Client: My target is a DUF6508 domain-containing protein from Nitriliruptor, possibly just one domain of it.

Target sequence: MSETIAGNTGYLGYTGGWAPVCALIEPLERDEPDAIQRLLREAHRSGLVTSFDWPTWMTGRGRELSGHPEQIAGATLEECRRLLVAHVRRDRFVTGHLRAMIDGGEVPTILRRAAELTGNA

Starting nanobody: QVQLQESGGGLVQPGGSLRLSCAASGSGVKILVMGWYRQAPGKQREQVATIEAAGRINYADSVKGRFTISRDNAKNTVYLQMNSLKPEDTAVYYCNALYFDSDGVESESWGQGTQVTVSS

A model of the two together, with the target as the first chain:
Amino acid sequence: MSETIAGNTGYLGYTGGWAPVCALIEPLERDEPDAIQRLLREAHRSGLVTSFDWPTWMTGRGRELSGHPEQIAGATLEECRRLLVAHVRRDRFVTGHLRAMIDGGEVPTILRRAAELTGNA
Amino acid sequence: QVQLQESGGGLVQPGGSLRLSCAASGSGVKILVMGWYRQAPGKQREQVATIEAAGRINYADSVKGRFTISRDNAKNTVYLQMNSLKPEDTAVYYCNALYFDSDGVESESWGQGTQVTVSS
Repeated sequence: MSETIAGNTGYLGYTGGWAPVCALIEPLERDEPDAIQRLLREAHRSGLVTSFDWPTWMTGRGRELSGHPEQIAGATLEECRRLLVAHVRRDRFVTGHLRAMIDGGEVPTILRRAAELTGNA
Repeated sequence: QVQLQESGGGLVQPGGSLRLSCAASGSGVKILVMGWYRQAPGKQREQVATIEAAGRINYADSVKGRFTISRDNAKNTVYLQMNSLKPEDTAVYYCNALYFDSDGVESESWGQGTQVTVSS
């Protein structure tokens, strides 16, 4: 279970895709001045932020996860990715959205689950 | 590929009302989010109200209870009903859309803006 993003690209050793993002859990919880900017940068650089119909997804599976930390604790890695991306995308259109999701614990919960699944805990 | 056309701006006295419209046009697109932003002279553009394709609505705190966003899905048009207008609502109001274009690429468009002036 050491390979989390190997895909079909031929670059098998990119196990650090989630690592830079998960390293931000404590900076985000401490409200460090640039932590959200770093989260956005690392999530994009890691290829986690992809296009998909996140508003619709958030009415289905995303609804079952968002606001339910016990459900997020059992989520798959792809579900963690989608939920994170939905919050990243929504933040572009809803002022303060990511801050609220960090303060409420949802983003840290997503990242802790992803860290567990990728061996970055 | 999405063109946005705003209308409905103007000059109004404090306490008055205006209704902004923003029609989105473009073939083969899927609108994900539409909304209204505003920019007063010397200030940063700020979110006013947004509506997601699935119906989720968000308002800036400064306009809650006074402004209402709505959408006519058949026309790909959003409206901003602005009641109880105040001088501090004076700004250029911009329509914005996030969408998948005809090639499936996530894209964003802005309108040209419409002036709202609230002055006695």

Where is the site?

Consultant: It spans two stretches of the target, Ser51 to Thr59 and Arg89 to Thr95, mixing helix and loop. Aromatic Trp54 and Phe93 are accompanied by charged Asp53, Arg89, Arg90 and Arg92. Numbering is sequential along each chain, rather than following an antibody scheme. Every structure and outcome here is computed, so treat them as plausible predictions that no measurement has checked.

Client: In the binder, Arg56 lies against the target's like-charged Arg90, and Leu98 touches its Phe93. How would you categorise R56D/L98W?

Consultant: Affinity-reducing, by prediction, so the starting design remains the current lead. Asp56 forms a salt bridge with target Arg90, and Trp98 meets target Arg92 and Phe93. Both look favorable, so the contacts don't explain the loss, and neither mutation can be blamed alone.

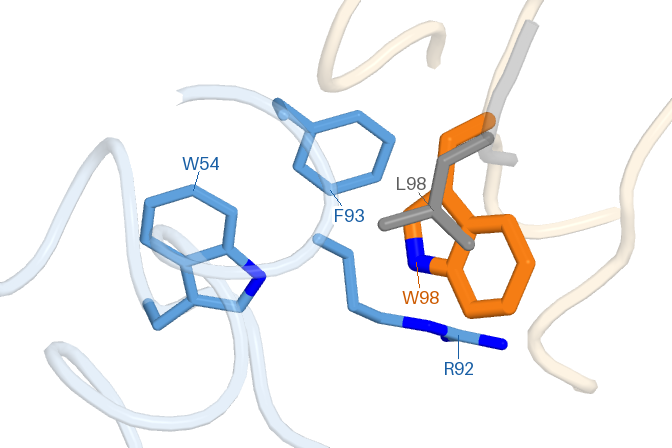
L98W beside target Trp54, Arg92 and Phe93, with the old side chain gray, the new one orange and target residues blue. Here and below, any dashes link polar atoms that lie close in one sampled model; the discussion ignores those that don't recur across predictions.

Client: What does L98Y alone do to affinity, replacing that same CDR3 contact with target Phe93?

Consultant: It raises predicted affinity greatly, and this design becomes the current lead. Tyr98 rests against the target's Arg92 and Phe93 and hydrogen-bonds to its Arg89. Elsewhere, binder Leu32 reaches target Pro55, and binder Thr50 bonds to the backbone of target Phe93. A flat ring probably suits these aromatic and arginine surfaces better than branched leucine does.

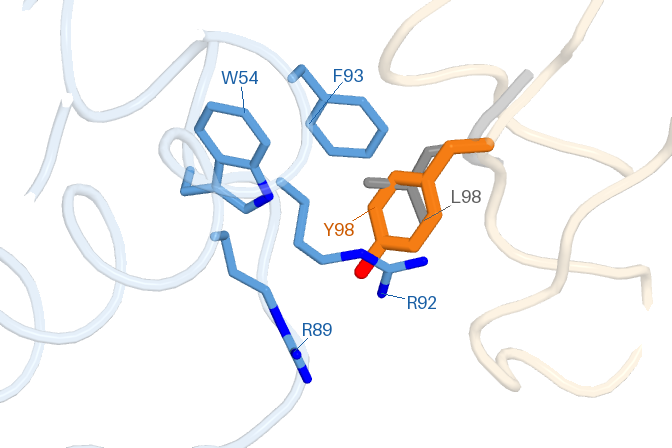
L98Y with target Trp54, Arg89, Arg92 and Phe93.

Client: The binder's Glu52, in CDR2, touches target Trp54 and forms a salt bridge with target Arg90. Does E52M damage binding?

Consultant: It does; predicted binding suffers badly, and the model finds no reliable placement for the binder. Methionine is similar in length but uncharged, so losing the partner for target Arg90 is the likely cause. We keep glutamate.

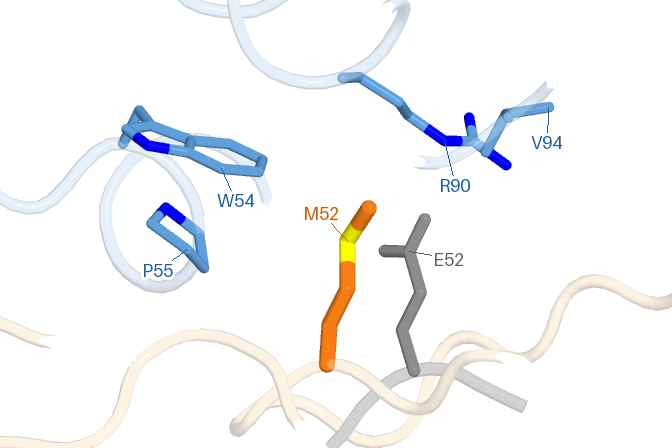
E52M with target Trp54, Pro55, Arg90 and Val94.

Client: Next door, binder Ala53 has no consistent contact with the target. Does A53I help or hurt?

Consultant: It helps, the model predicts, and joins L98Y in the current lead. Ile53 reaches target Pro55, which binder Glu52 now touches too. The larger hydrophobic side chain probably covers a part of the proline ring that alanine leaves exposed.

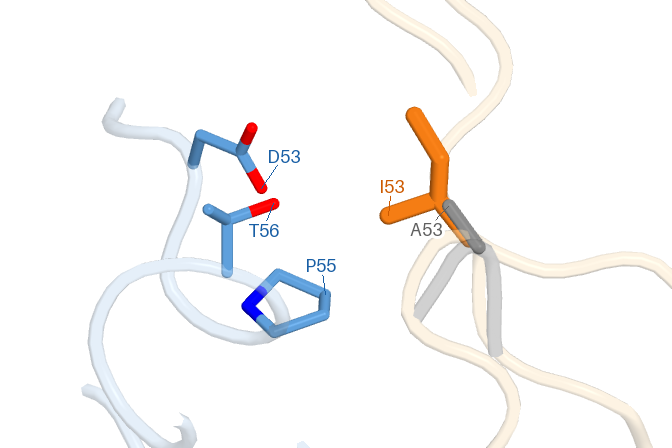
A53I with target Asp53, Pro55 and Thr56.

Client: In CDR3, Phe100 touches target Ser51 and Phe52, while Glu106 touches that serine and pairs with target Arg89. Which category fits F100L/E106D?

Consultant: Affinity-enhancing, as modelled, and both mutations enter the current lead. Leu100 sits against target Phe52 and Asp53. Asp106 keeps the salt bridge and adds hydrogen bonds to target Ser51, including one through backbone. Binder Asn58 also bonds to the backbone of target Phe93, and binder Tyr98 reaches target Trp54. The shorter side chains may let the loop settle closer, though the credit can't be divided.

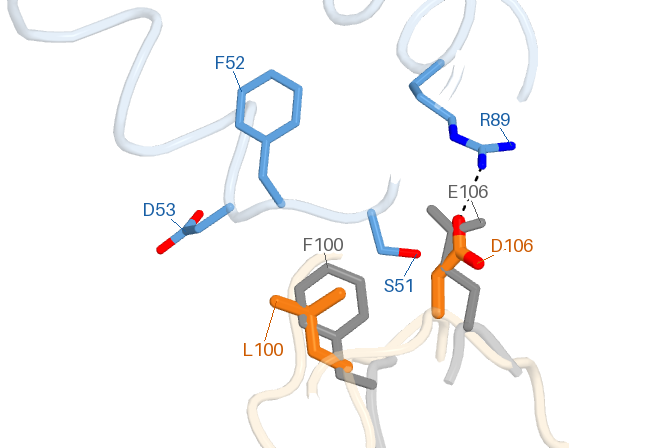
F100L/E106D with target Ser51, Phe52, Asp53 and Arg89.

Client: Binder Val33, in CDR1, touches target Trp54 and Phe93, and Asp106 holds target Ser51 and Arg89. What does V33R/D106S do to affinity?

Consultant: It lowers predicted affinity sharply, leaving no dependable model of the complex, so neither mutation is kept. Arginine puts a long, charged side chain where a small hydrophobic one meets two rings, and serine cannot form the salt bridge. Either could be responsible.

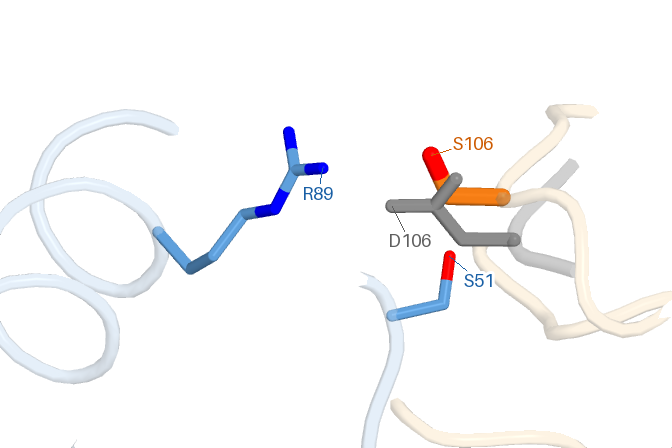
D106S, overlaid on the earlier design's pose, with target Ser51 and Arg89.

Client: Binder Arg56 still lies against target Arg90, and binder Val105 only grazes target Ser51. Is R56F/V105L damaging?

Consultant: It isn't; predicted binding is stable, and the current lead stands. Phe56 contacts target Arg90 and Val94, while Leu105 remains peripheral. Binder Ala54 gains target Pro55, but binder Thr50 loses its hydrogen bond and Tyr98 loses target Trp54. These changes may offset any relief from removing the like charge.

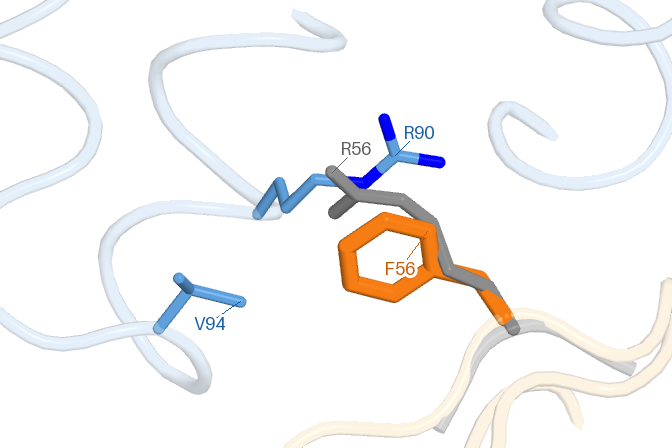
R56F with target Arg90 and Val94.

Client: In CDR1, Leu32 rests on target Asp53 and Pro55. Does L32F help or hurt?

Consultant: It hurts predicted binding severely and is dropped. Phe32 touches target Trp54, Pro55 and Phe93, and a few contacts appear elsewhere, including a hydrogen bond from binder Lys30 to target Thr56. However, binder Val33 and Glu52 both lose target Trp54, and Glu52 loses Pro55 too. The ring seems to intrude on space its neighbors fill better.

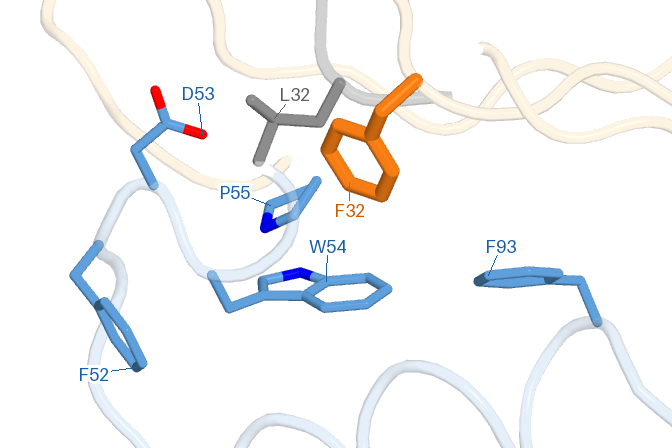
L32F with target Phe52, Asp53, Trp54, Pro55 and Phe93.

Client: Binder Asn58, in CDR2, bonds to the backbone of target Phe93 and touches target Val94. How do you categorise N58I?

Consultant: Affinity-reducing, according to the model, so asparagine stays. Ile58 still touches target Val94, but its side chain cannot hydrogen-bond. Binder Thr50 also loses its bond to target Phe93, and binder Leu100 loses target Asp53. That stretch of target backbone probably needs a polar partner.

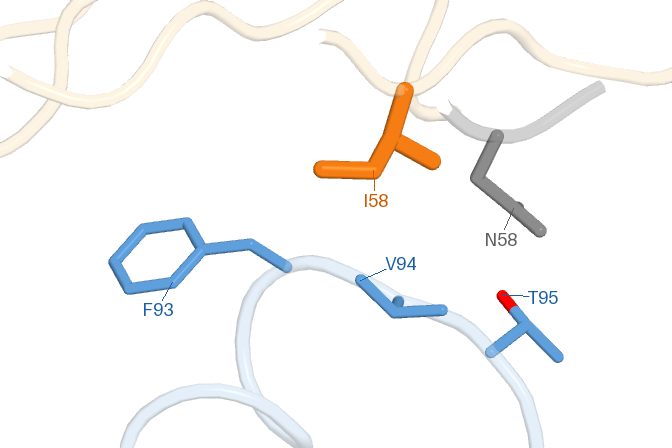
N58I with target Phe93, Val94 and Thr95.

Client: Binder Thr50 both touches target Phe93 and bonds to its backbone, and binder Leu100 meets target Phe52 and Asp53. What does T50N/L100V do to affinity?

Consultant: Nothing meaningful; predicted affinity holds steady, and the current lead is unchanged. Asn50 keeps the bond without the packing, and Val100 shifts to target Ser51. Binder Gly104 gains a backbone hydrogen bond to that serine and Ala54 meets target Pro55, while Tyr98 loses target Trp54. The gains and losses may cancel.

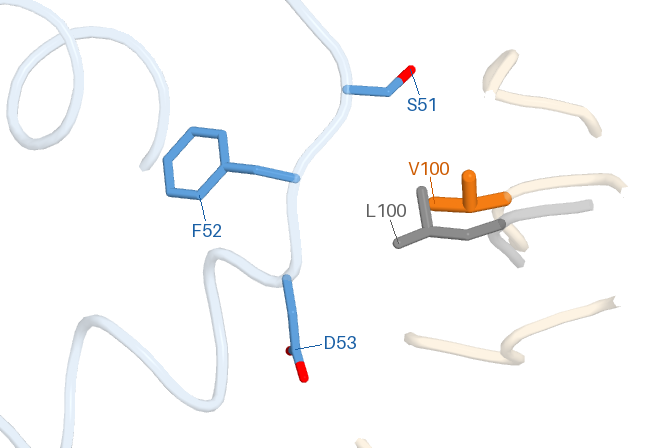
L100V with target Ser51, Phe52 and Asp53.

Client: Does R56S/Y98F damage binding? Binder Arg56 touches target Arg90, while Tyr98 contacts target Trp54, Arg92 and Phe93 and bonds to Arg89.

Consultant: It doesn't; modelled binding is stable, so we stay with the current lead. Ser56 makes no lasting contact. Phe98 gives up the hydrogen bond and target Trp54 but lies against target Arg89, Arg92 and Phe93. This suggests the ring matters more than tyrosine's hydroxyl, although the second mutation could mask a cost.

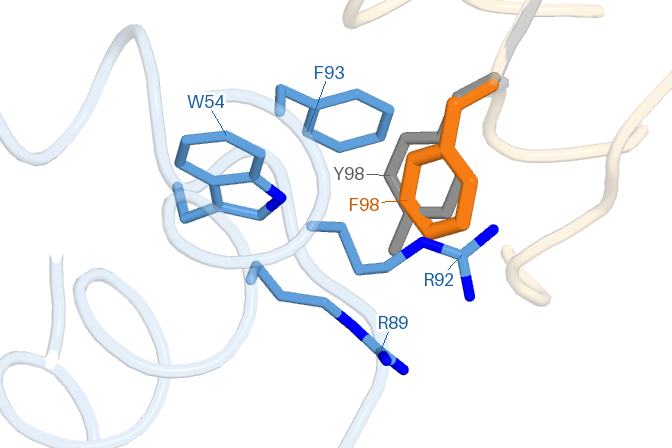
Y98F with target Trp54, Arg89, Arg92 and Phe93.

Client: And R56K by itself, at that contact with target Arg90: help or hurt?

Consultant: Neither, by prediction, and Arg56 stays. Lys56 also lies against target Arg90 and is still positive, so probably little changes at this spot.

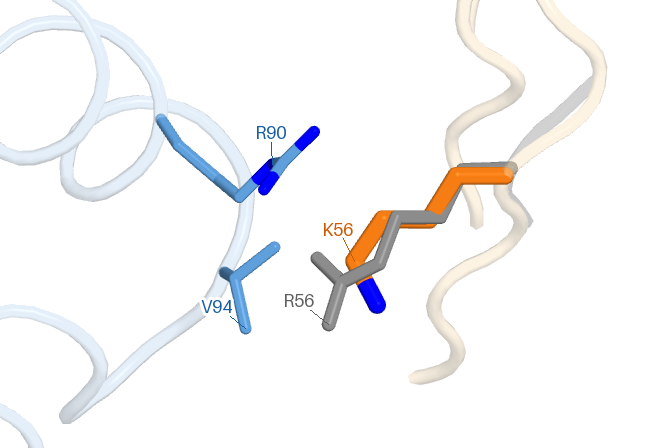
R56K with target Arg90 and Val94.

Client: Binder Asp106 has its hydrogen bonds to target Ser51 and its salt bridge to target Arg89. Which category does D106Y fall into?

Consultant: Strongly affinity-reducing, as computed, and we keep aspartate. The model can no longer place the binder with any certainty. Tyrosine is bulky and uncharged, and since the design with serine here also fares badly, the missing acid is a plausible shared cause.

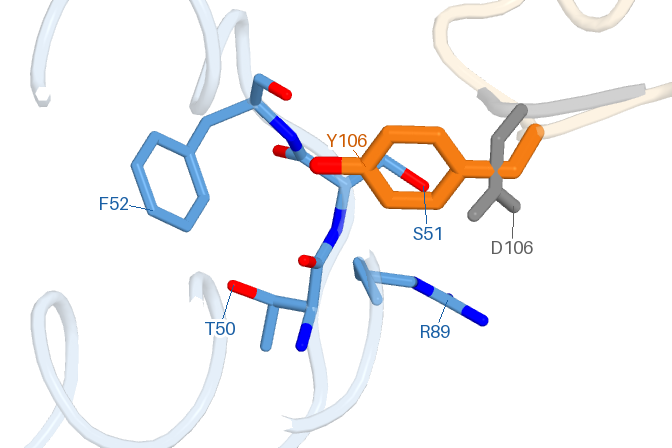
D106Y, overlaid on the earlier design's pose, with the target's Thr50, Ser51, Phe52 and Arg89.

Client: What does L100P do to affinity, given that the leucine contacts target Phe52 and Asp53?

Consultant: Nothing meaningful; expected affinity holds steady, and the current lead stands. Pro100 only brushes target Ser51. Binder Tyr37 gains a hydrogen bond to target Arg92 and Ala54 meets target Pro55, while Thr50's bond and Tyr98's contact with target Trp54 disappear. Leucine's contacts appear dispensable, perhaps because the interface adjusts.

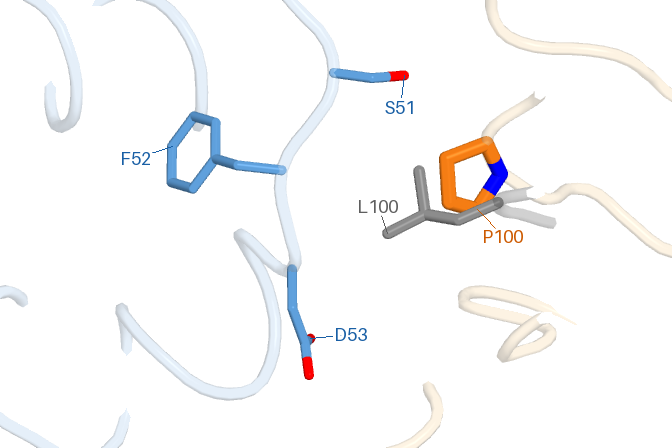
L100P with target Ser51, Phe52 and Asp53.

Client: Does L100M, replacing the same leucine beside target Phe52 and Asp53, damage binding?

Consultant: It doesn't; predicted binding is stable, and leucine stays. Met100 keeps target Phe52. The backbone hydrogen bond to target Ser51 passes from binder Asp106 to Gly104, and Tyr98 again loses target Trp54. Position 100 seems to accommodate several nonpolar shapes.

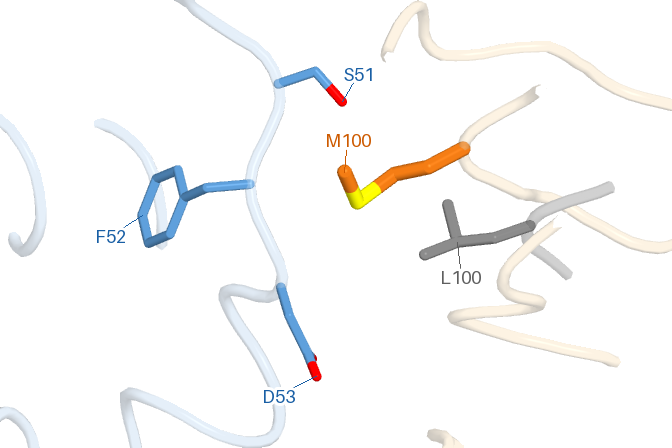
L100M with target Ser51, Phe52 and Asp53.

Client: Binder Glu52 now touches target Trp54 and Pro55 and pairs with target Arg90. Does E52W help or hurt?

Consultant: It hurts considerably, in the prediction, and is not kept. Trp52 contacts target Trp54, Arg90 and Phe93, but the salt bridge is gone. Binder Val33 loses target Trp54, Arg56 loses target Arg90, and Asn58 loses its hydrogen bond. As with methionine, hydrophobic surface apparently cannot replace the charge, and the bulk may also displace neighbors.

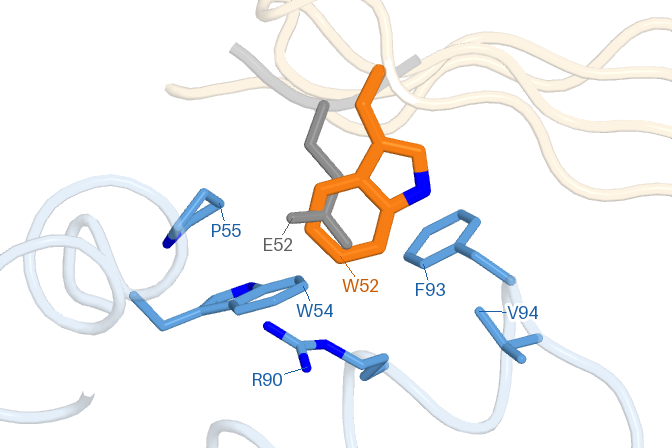
E52W with target Trp54, Pro55, Arg90, Phe93 and Val94.

Client: Which design comes out best overall?

Consultant: The one carrying A53I/L98Y/F100L/E106D. Its predicted binding is far better than the starting design's, and its interface is modelled with confidence.

Final sequence: QVQLQESGGGLVQPGGSLRLSCAASGSGVKILVMGWYRQAPGKQREQVATIEIAGRINYADSVKGRFTISRDNAKNTVYLQMNSLKPEDTAVYYCNAYYLDSDGVDSESWGQGTQVTVSS

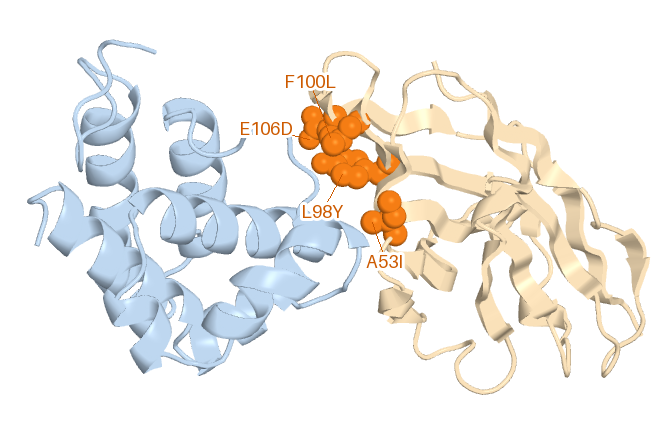
The whole final complex, with the target pale blue, the binder pale orange and the side chains that differ from the start as orange spheres.

Client: So what does this target want from a binder?

Consultant: The predictions favor a snug fit around its Trp54 and Phe93, with acids facing its arginines. On the binder, that means tyrosine or probably phenylalanine at 98, Glu52 for target Arg90, and Asp106 for target Arg89 and Ser51. They also favor a hydrophobic Ile53 over target Pro55, modestly sized Leu32 and Val33, and polar side chains at 50 and 58 for the backbone of target Phe93.

Binder Lys30 and Glu108 form salt bridges with target Asp53 and Arg92, and framework Gln47 contacts target Phe93, though none of these is varied. Binder positions 56 and 100 look fairly tolerant, as may 105 be.

The predictions argue against removing the acid at 52 or 106, crowding position 32 with a ring, or making 58 hydrophobic. Arginine at 33, aspartate at 56 and tryptophan at 98 are suspect, but each appears only alongside another mutation.